The starting design is a 63-residue minibinder that lies across a strand and a helix of its target, L antigen family member 3 from Neoptera. None of the binders described here has been made or assayed, and all structures and effects on binding are predictions.

Target sequence, possibly one domain of the protein: MTDSSTIVVSLKIPFPSRREAEIAFEVLRIDNEPKRSFIEKSLKLQDNQLLVEFNGQQAKNVRVGVTSFFESLLLCCETLDQFGPPTSEKYEHY

Starting binder: HLSLAEDINRGLTALPGIRLLSEKTVEDPKRNITTTTFNLKLETKKTILDFQMVVIPKEPKHN

A model of the two together, with the target as the first chain:
Amino acid sequence: MTDSSTIVVSLKIPFPSRREAEIAFEVLRIDNEPKRSFIEKSLKLQDNQLLVEFNGQQAKNVRVGVTSFFESLLLCCETLDQFGPPTSEKYEHY
Amino acid sequence: HLSLAEDINRGLTALPGIRLLSEKTVEDPKRNITTTTFNLKLETKKTILDFQMVVIPKEPKHN
């Protein structure tokens, strides 16, 4: 049954700053639901890079997990847009 | 049929703000491994991320 096929997808996402990478890391790791997707997902923060790895045995599950992660990443980036870098734009809350 | 890497990339680039910059596939027949590396751009109003995705679509990966 669980014989052998392991699919690996690795992402290396350099953010413009460590602060933005930290925010993304915290937001995205909260959205992590290890039991349901039939995949393993790990997130690590290294300097200004977010490192993500997906492991699964079926292509459909890995694809769904990766797509879901990117949807969350887009939302995270849109949220970062609203608050902006604190010093280069007016810093305001909505 | 699309390979897994192509299937994943097609799904991702259908999302708004994500597009493909480059793609390279390398086969290592000695290890029976195929690796596809995508360079992608995520762009929103103020955020631009140029990032890399590496897909290894099978052969048993043991610990």

The binder's third strand pairs with the target's strand, with backbone hydrogen bonds running from Gln52, Val54 and Ile56 to the target's Lys12, Ser10 and Val8. The alternating binder residues Leu49, Phe51, Met53 and Val55 meet hydrophobic target side chains. The binder's first helix rests against the target's helix around Arg63, Val66 and Phe70, and the binder loop from Thr44 to Thr47 hydrogen-bonds to the target's Asp81.

Each trial makes one or two swaps in the template, meaning the best binder so far, and is judged against it.

## Trial 1: positions 53 and 58

Statement: swapping Met53 to Arg and Lys58 to Ala would impair recognition of the target. True?

Prediction: True, recognition would be greatly impaired. Met53 nestles against the target's Val9 and Leu11, whereas Arg53 only grazes the target's Ser10, Leu11 and Lys12. The binder's Val55 also loses its hold on Val9. Lys58 has only a faint contact with the target's Thr6 to give up, so the likelier culprit is a charge placed at a hydrophobic site, although the swaps are not tried separately. The starting design remains the template.

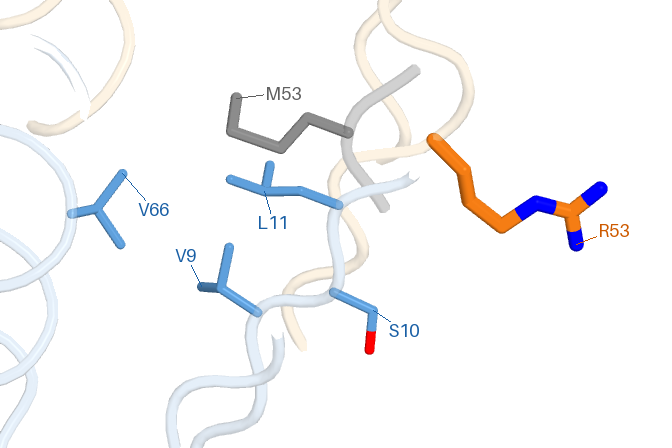
Met53 to Arg, with the old side chain in gray, the new one in orange, and the target's Val9, Ser10, Leu11 and Val66 in blue. Here and below, any dashes link polar atoms that lie close in one sampled model; the description keeps to bonds found in a majority of the models.

## Trial 2: position 52

Can the Gln52 to Glu variant out-bind the template?

Prediction: No, it ties. Either residue pairs with the target's Lys12 through backbone atoms, which plausibly makes the side chain unimportant. The new negative charge forms no salt bridge with that lysine, and elsewhere the binder's Leu15 slips off the target's Phe70. Gln52 stays.

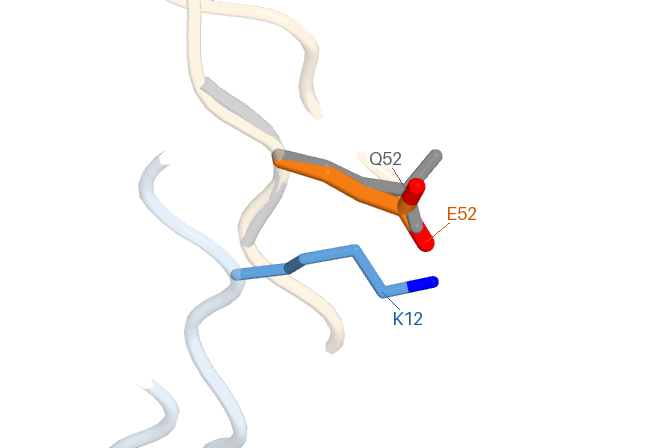
Gln52 to Glu, beside the target's Lys12.

## Trial 3: positions 15 and 54

Assuming a variant with Leu15 to Phe and Val54 to Ala were built, would it beat the template at binding the target?

Prediction: Probably not; they would be even. Leu15 lies against the target's Phe70, Glu71 and Leu74, and the phenyl ring trades Leu74 for Thr67. Ala54 keeps the backbone bond to the target's Ser10. Changes elsewhere may cancel out: for instance, the binder's Met53 reaches the target's Phe70, while its Asp7 loses a salt bridge to the target's Arg63. Neither swap is kept.

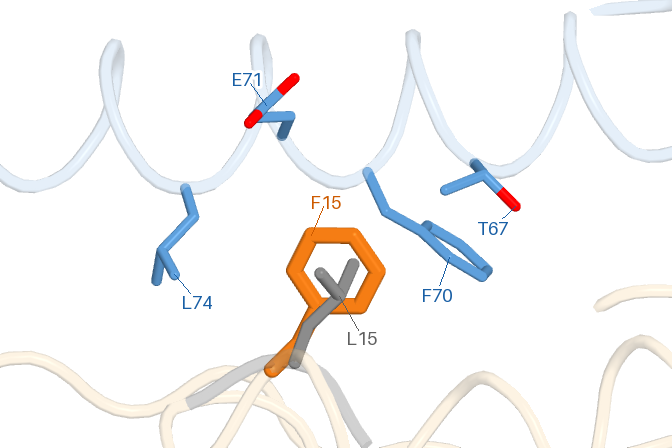
Leu15 to Phe, with the target's Thr67, Phe70, Glu71 and Leu74.

## Trial 4: position 15

Up, down, or flat: where does binding go after Leu15 to Lys?

Prediction: Flat. Lysine still leans on the target's Glu71 and Leu74, and it forms a salt bridge with Glu71, but it leaves Phe70. The charge pair may simply make up for the lost hydrophobic contact. The template keeps Leu15.

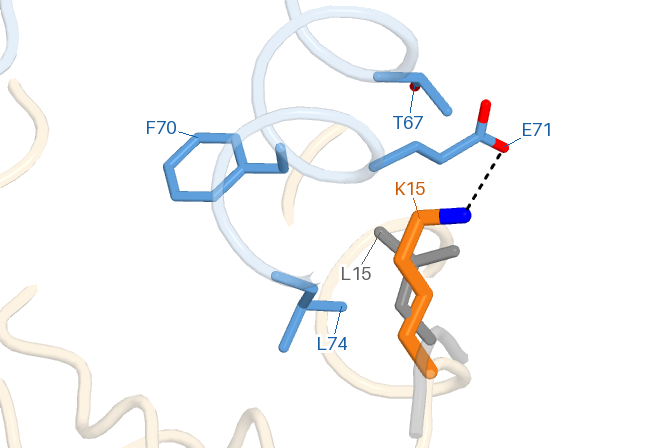
Leu15 to Lys, with the target's Thr67, Phe70, Glu71 and Leu74.

## Trial 5: positions 7 and 56

Is binding tighter or looser after Asp7 to Leu and Ile56 to Val?

Prediction: Neither, really. Asp7 forms a salt bridge with the target's Arg63, which Leu7 merely brushes. Val56 preserves the backbone bond to the target's Val8. The salt bridge therefore seems dispensable, as charge pairs often are when water competes for them. The template is unchanged.

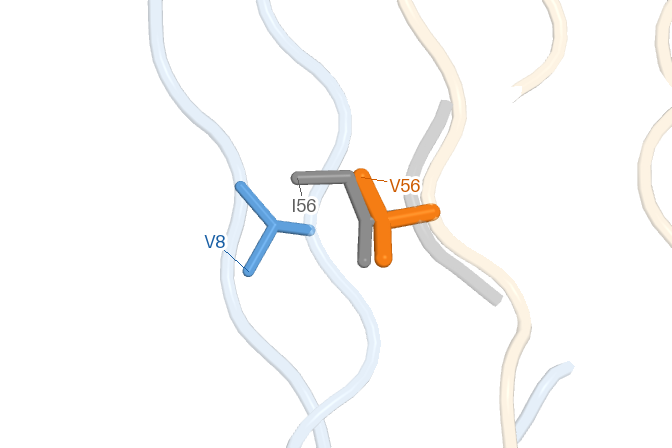
Ile56 to Val, next to the target's Val8.

## Trial 6: position 56

Statement: Ile56 to Thr would impair recognition of the target. True?

Prediction: Not true; recognition stays steady. Threonine makes the same backbone bond to the target's Val8 as isoleucine and valine. All three branch at the beta carbon and suit a strand, which may be all this position asks. Ile56 is retained.

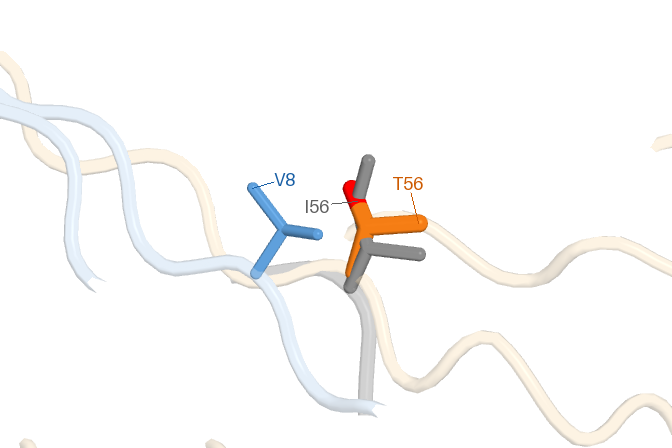
Ile56 to Thr, next to the target's Val8.

## Trial 7: position 45

Can a binder with Lys45 to Thr hold the target more tightly than the template does?

Prediction: No, the two are level. This loop residue bonds to the target's Asp81 through its backbone both before and after the swap, so lysine's length and charge appear to add little. The swap is set aside.

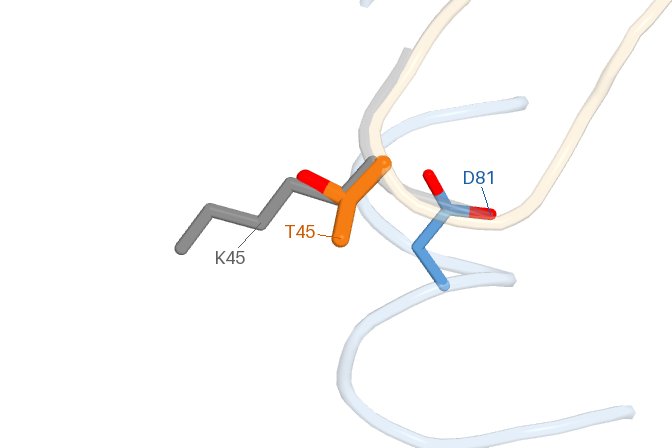
Lys45 to Thr, near the target's Asp81.

## Trial 8: position 47

If the Thr47 to Ile variant were built, would it bind better than the template?

Prediction: Probably not; they would be about equal. Thr47 touches the target's Cys77 and hydrogen-bonds to its Asp81 through both backbone and side chain. Isoleucine gives up those bonds, keeps Cys77 and adds the target's Leu80. New hydrophobic contact plausibly offsets the polar loss. Thr47 stays.

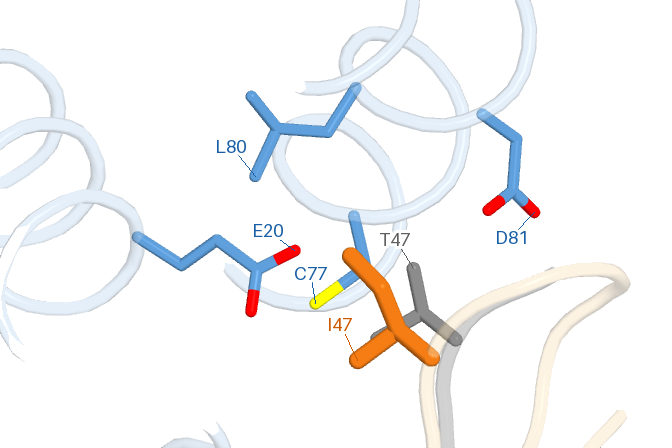
Thr47 to Ile, among the target's Glu20, Cys77, Leu80 and Asp81.

## Trial 9: positions 15 and 59

Does binding go up, go down, or stay flat after Leu15 to Tyr and Glu59 to Thr?

Prediction: It stays flat. Tyrosine keeps leucine's partners on the target, Phe70, Glu71 and Leu74, and also rests on Thr67 and hydrogen-bonds to its backbone. Position 59 has no lasting contact in either form. As in the Phe15 variant, the binder's Asp7 loses its salt bridge and its Leu12 leaves the target's Val66, so a ring here may redistribute contacts without a net gain. Neither swap is carried forward.

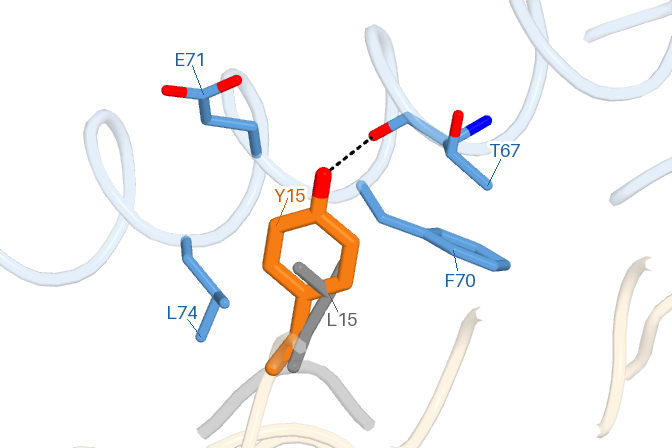
Leu15 to Tyr, with the target's Thr67, Phe70, Glu71 and Leu74.

## Trial 10: positions 4 and 60

Tighter or looser binding after Leu4 to Phe and Pro60 to Ala?

Prediction: Much the same. Leu4, in the first helix, sits against the target's Ile7 and Ala59, and phenylalanine reaches on to Val9, Val62 and Arg63 as well. Neither residue at position 60 steadily engages the target. The contacts do not explain why the wider footprint brings no benefit. The template stands.

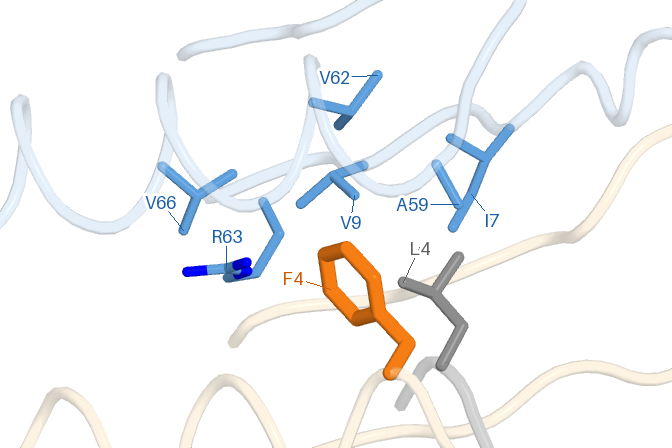
Leu4 to Phe, among the target's Ile7, Val9, Ala59, Val62, Arg63 and Val66.

## Trial 11: position 57

Statement: Pro57 to Val would impair recognition of the target. True?

Prediction: Not true; recognition would improve. Pro57 skims the target's Ile7, and valine does little more, lightly touching Thr6 and Ile7. However, the binder's Lys58 gains a backbone bond with the target's Thr6, and its Phe51 meets the target's Leu11. Proline lacks a backbone NH and fits poorly in a regular strand, so valine probably lets the pairing run farther. Val57 joins the template.

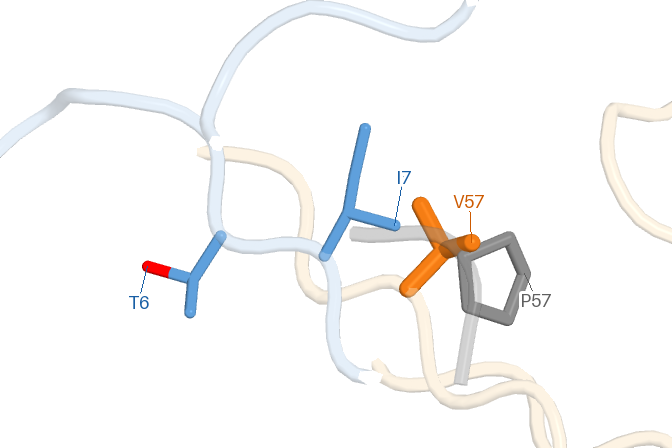
Pro57 to Val, beside the target's Thr6 and Ile7.

## Trial 12: position 12

Can the Leu12 to Val variant out-bind the template, which now carries Val57?

Prediction: Yes, it can. Leu12, in the first helix, contacts the target's Val66 and Phe70, while valine keeps only Phe70. The binder's Phe51 also lets go of the target's Leu11. These losses do not account for the gain, though a shorter side chain might let the surfaces settle together more comfortably. Val12 is carried forward.

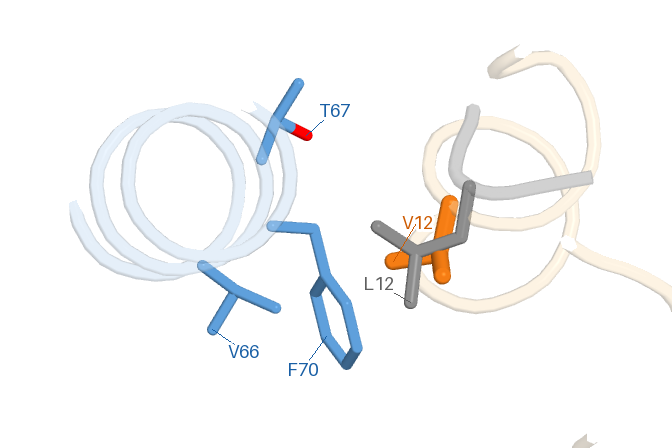
Leu12 to Val, with the target's Val66, Thr67 and Phe70.

## Trial 13: position 54

Supposing the Val54 to Phe variant were made, would it beat the template at binding?

Prediction: Probably not; it would be a draw. The backbone bond to the target's Ser10 persists, and the ring now lies over Ser10 and Lys12. Meanwhile the binder's Thr44 and Pro60 lose touch with the target's Cys77 and Asp3, respectively. With alanine also tolerated in trial 3, position 54 seems to work mainly through its backbone. Val54 stays.

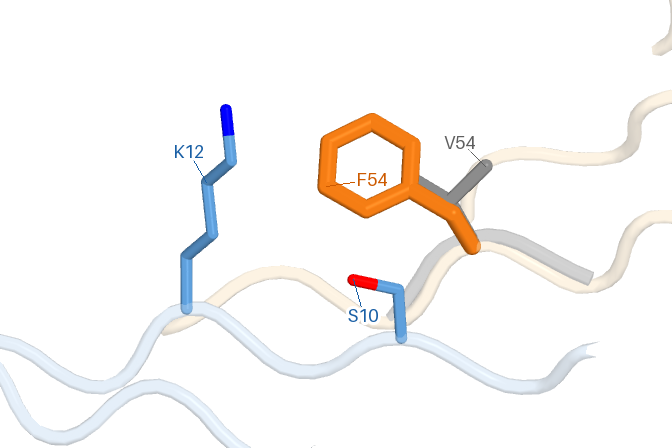
Val54 to Phe, beside the target's Ser10 and Lys12.

## Trial 14: position 18

Up, down, or flat: binding after Ile18 to Glu?

Prediction: Down. Both residues reach from the binder's first strand to the target's Phe70, but glutamate brings a negative charge to a hydrophobic surface, where shedding water is likely to be costly. The binder's Thr44 also loses the target's Cys77, though the same loss does no evident harm in trial 13. The template keeps Ile18.

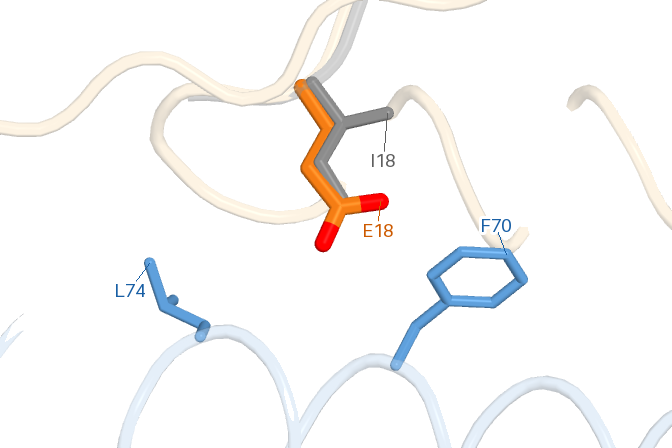
Ile18 to Glu, with the target's Phe70 and Leu74.

## Trial 15: positions 4 and 51

Is binding tighter or looser after Leu4 to Lys and Phe51 to Ile?

Prediction: Tighter. Each position keeps its target partners: Ile7 and Ala59 for Lys4, and Ile13 and Phe70 for Ile51. Around them, the binder's Ile8, Leu15 and Leu40 gain contact with the target's Val62, Thr67 and Phe70, respectively, while its Leu49, Met53 and Pro60 part from the target's Ile13, Phe70 and Asp3. A smaller residue at 51 may let the binder sit closer to the target's helix, but neither swap is tried alone, so neither can take the credit. Both enter the template.

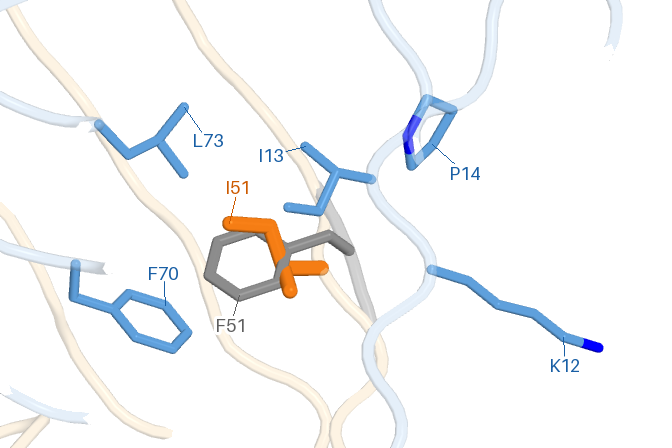
Phe51 to Ile, among the target's Lys12, Ile13, Pro14, Phe70 and Leu73.

## Trial 16: position 4

Statement: Lys4 to Pro would impair recognition of the target. True?

Prediction: Not true; recognition holds steady. Proline keeps the target's Ala59 but loses its Ile7, and the binder's Pro60 regains the target's Asp3. Proline is often tolerated near the start of a helix, which may be why it costs little here. Lys4 stays.

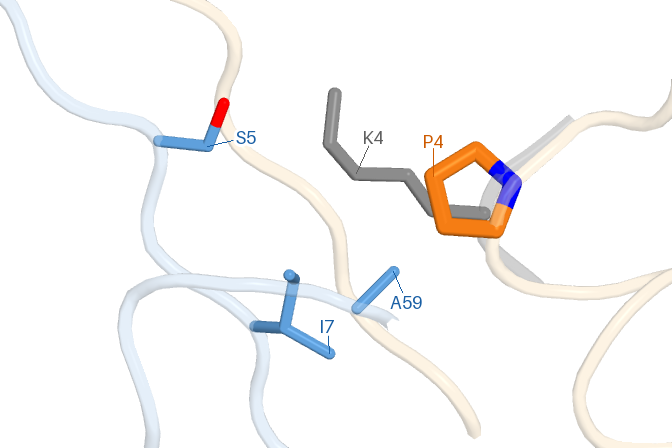
Lys4 to Pro, with the target's Ser5, Ile7 and Ala59.

## The best design

The best design overall carries Leu4 to Lys, Leu12 to Val, Phe51 to Ile and Pro57 to Val. It is predicted to bind far better than the starting design, and its interface is modelled with confidence.

Its sequence: HLSKAEDINRGVTALPGIRLLSEKTVEDPKRNITTTTFNLKLETKKTILDIQMVVIVKEPKHN

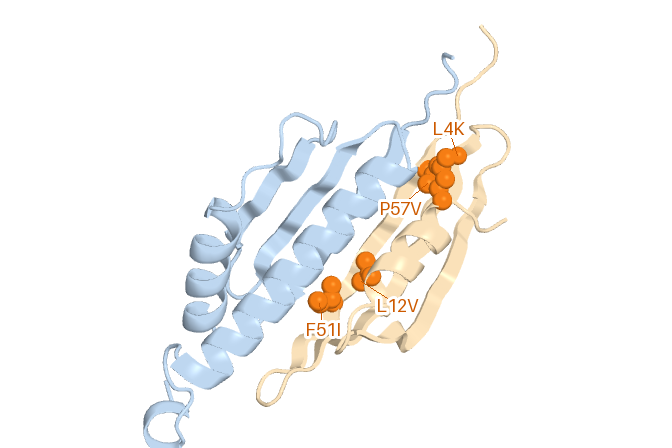
The whole final complex, with the target in pale blue, the binder in pale orange, and the side chains that differ from the start as orange spheres.

## What this target wants

The predictions favor a long, regular binder strand paired with the target from Thr6 to Lys12. Binder positions 52, 54, 56 and 58 supply the backbone bonds, and the first three accept each side chain tried. Between them, the favored residues are hydrophobic: Ile51, Met53, Val55 and Val57 cover the target's Ile13, Leu11, Val9 and Ile7.

On the target's helix, the predictions favor aliphatic side chains around Phe70 and Leu74, supplied by the binder's Val12, Ile18, Leu40, Leu42 and Ile51, with its Ile8 farther along at the target's Val62 and Val66. Binder positions 4 and 15 are permissive, and the Asp7 salt bridge appears optional. The binder loop from 44 to 47 holds the target's Asp81 with backbone and threonine hydrogen bonds, though position 47 can trade these for hydrophobic contact.

The predictions argue against proline at binder position 57 and against a charged residue such as glutamate at 18 or, probably, arginine at 53. Extra bulk earns nothing by itself: variants with aromatic rings at 4, 15 or 54 only tie, and the best predicted binder has smaller side chains than the start at both 12 and 51.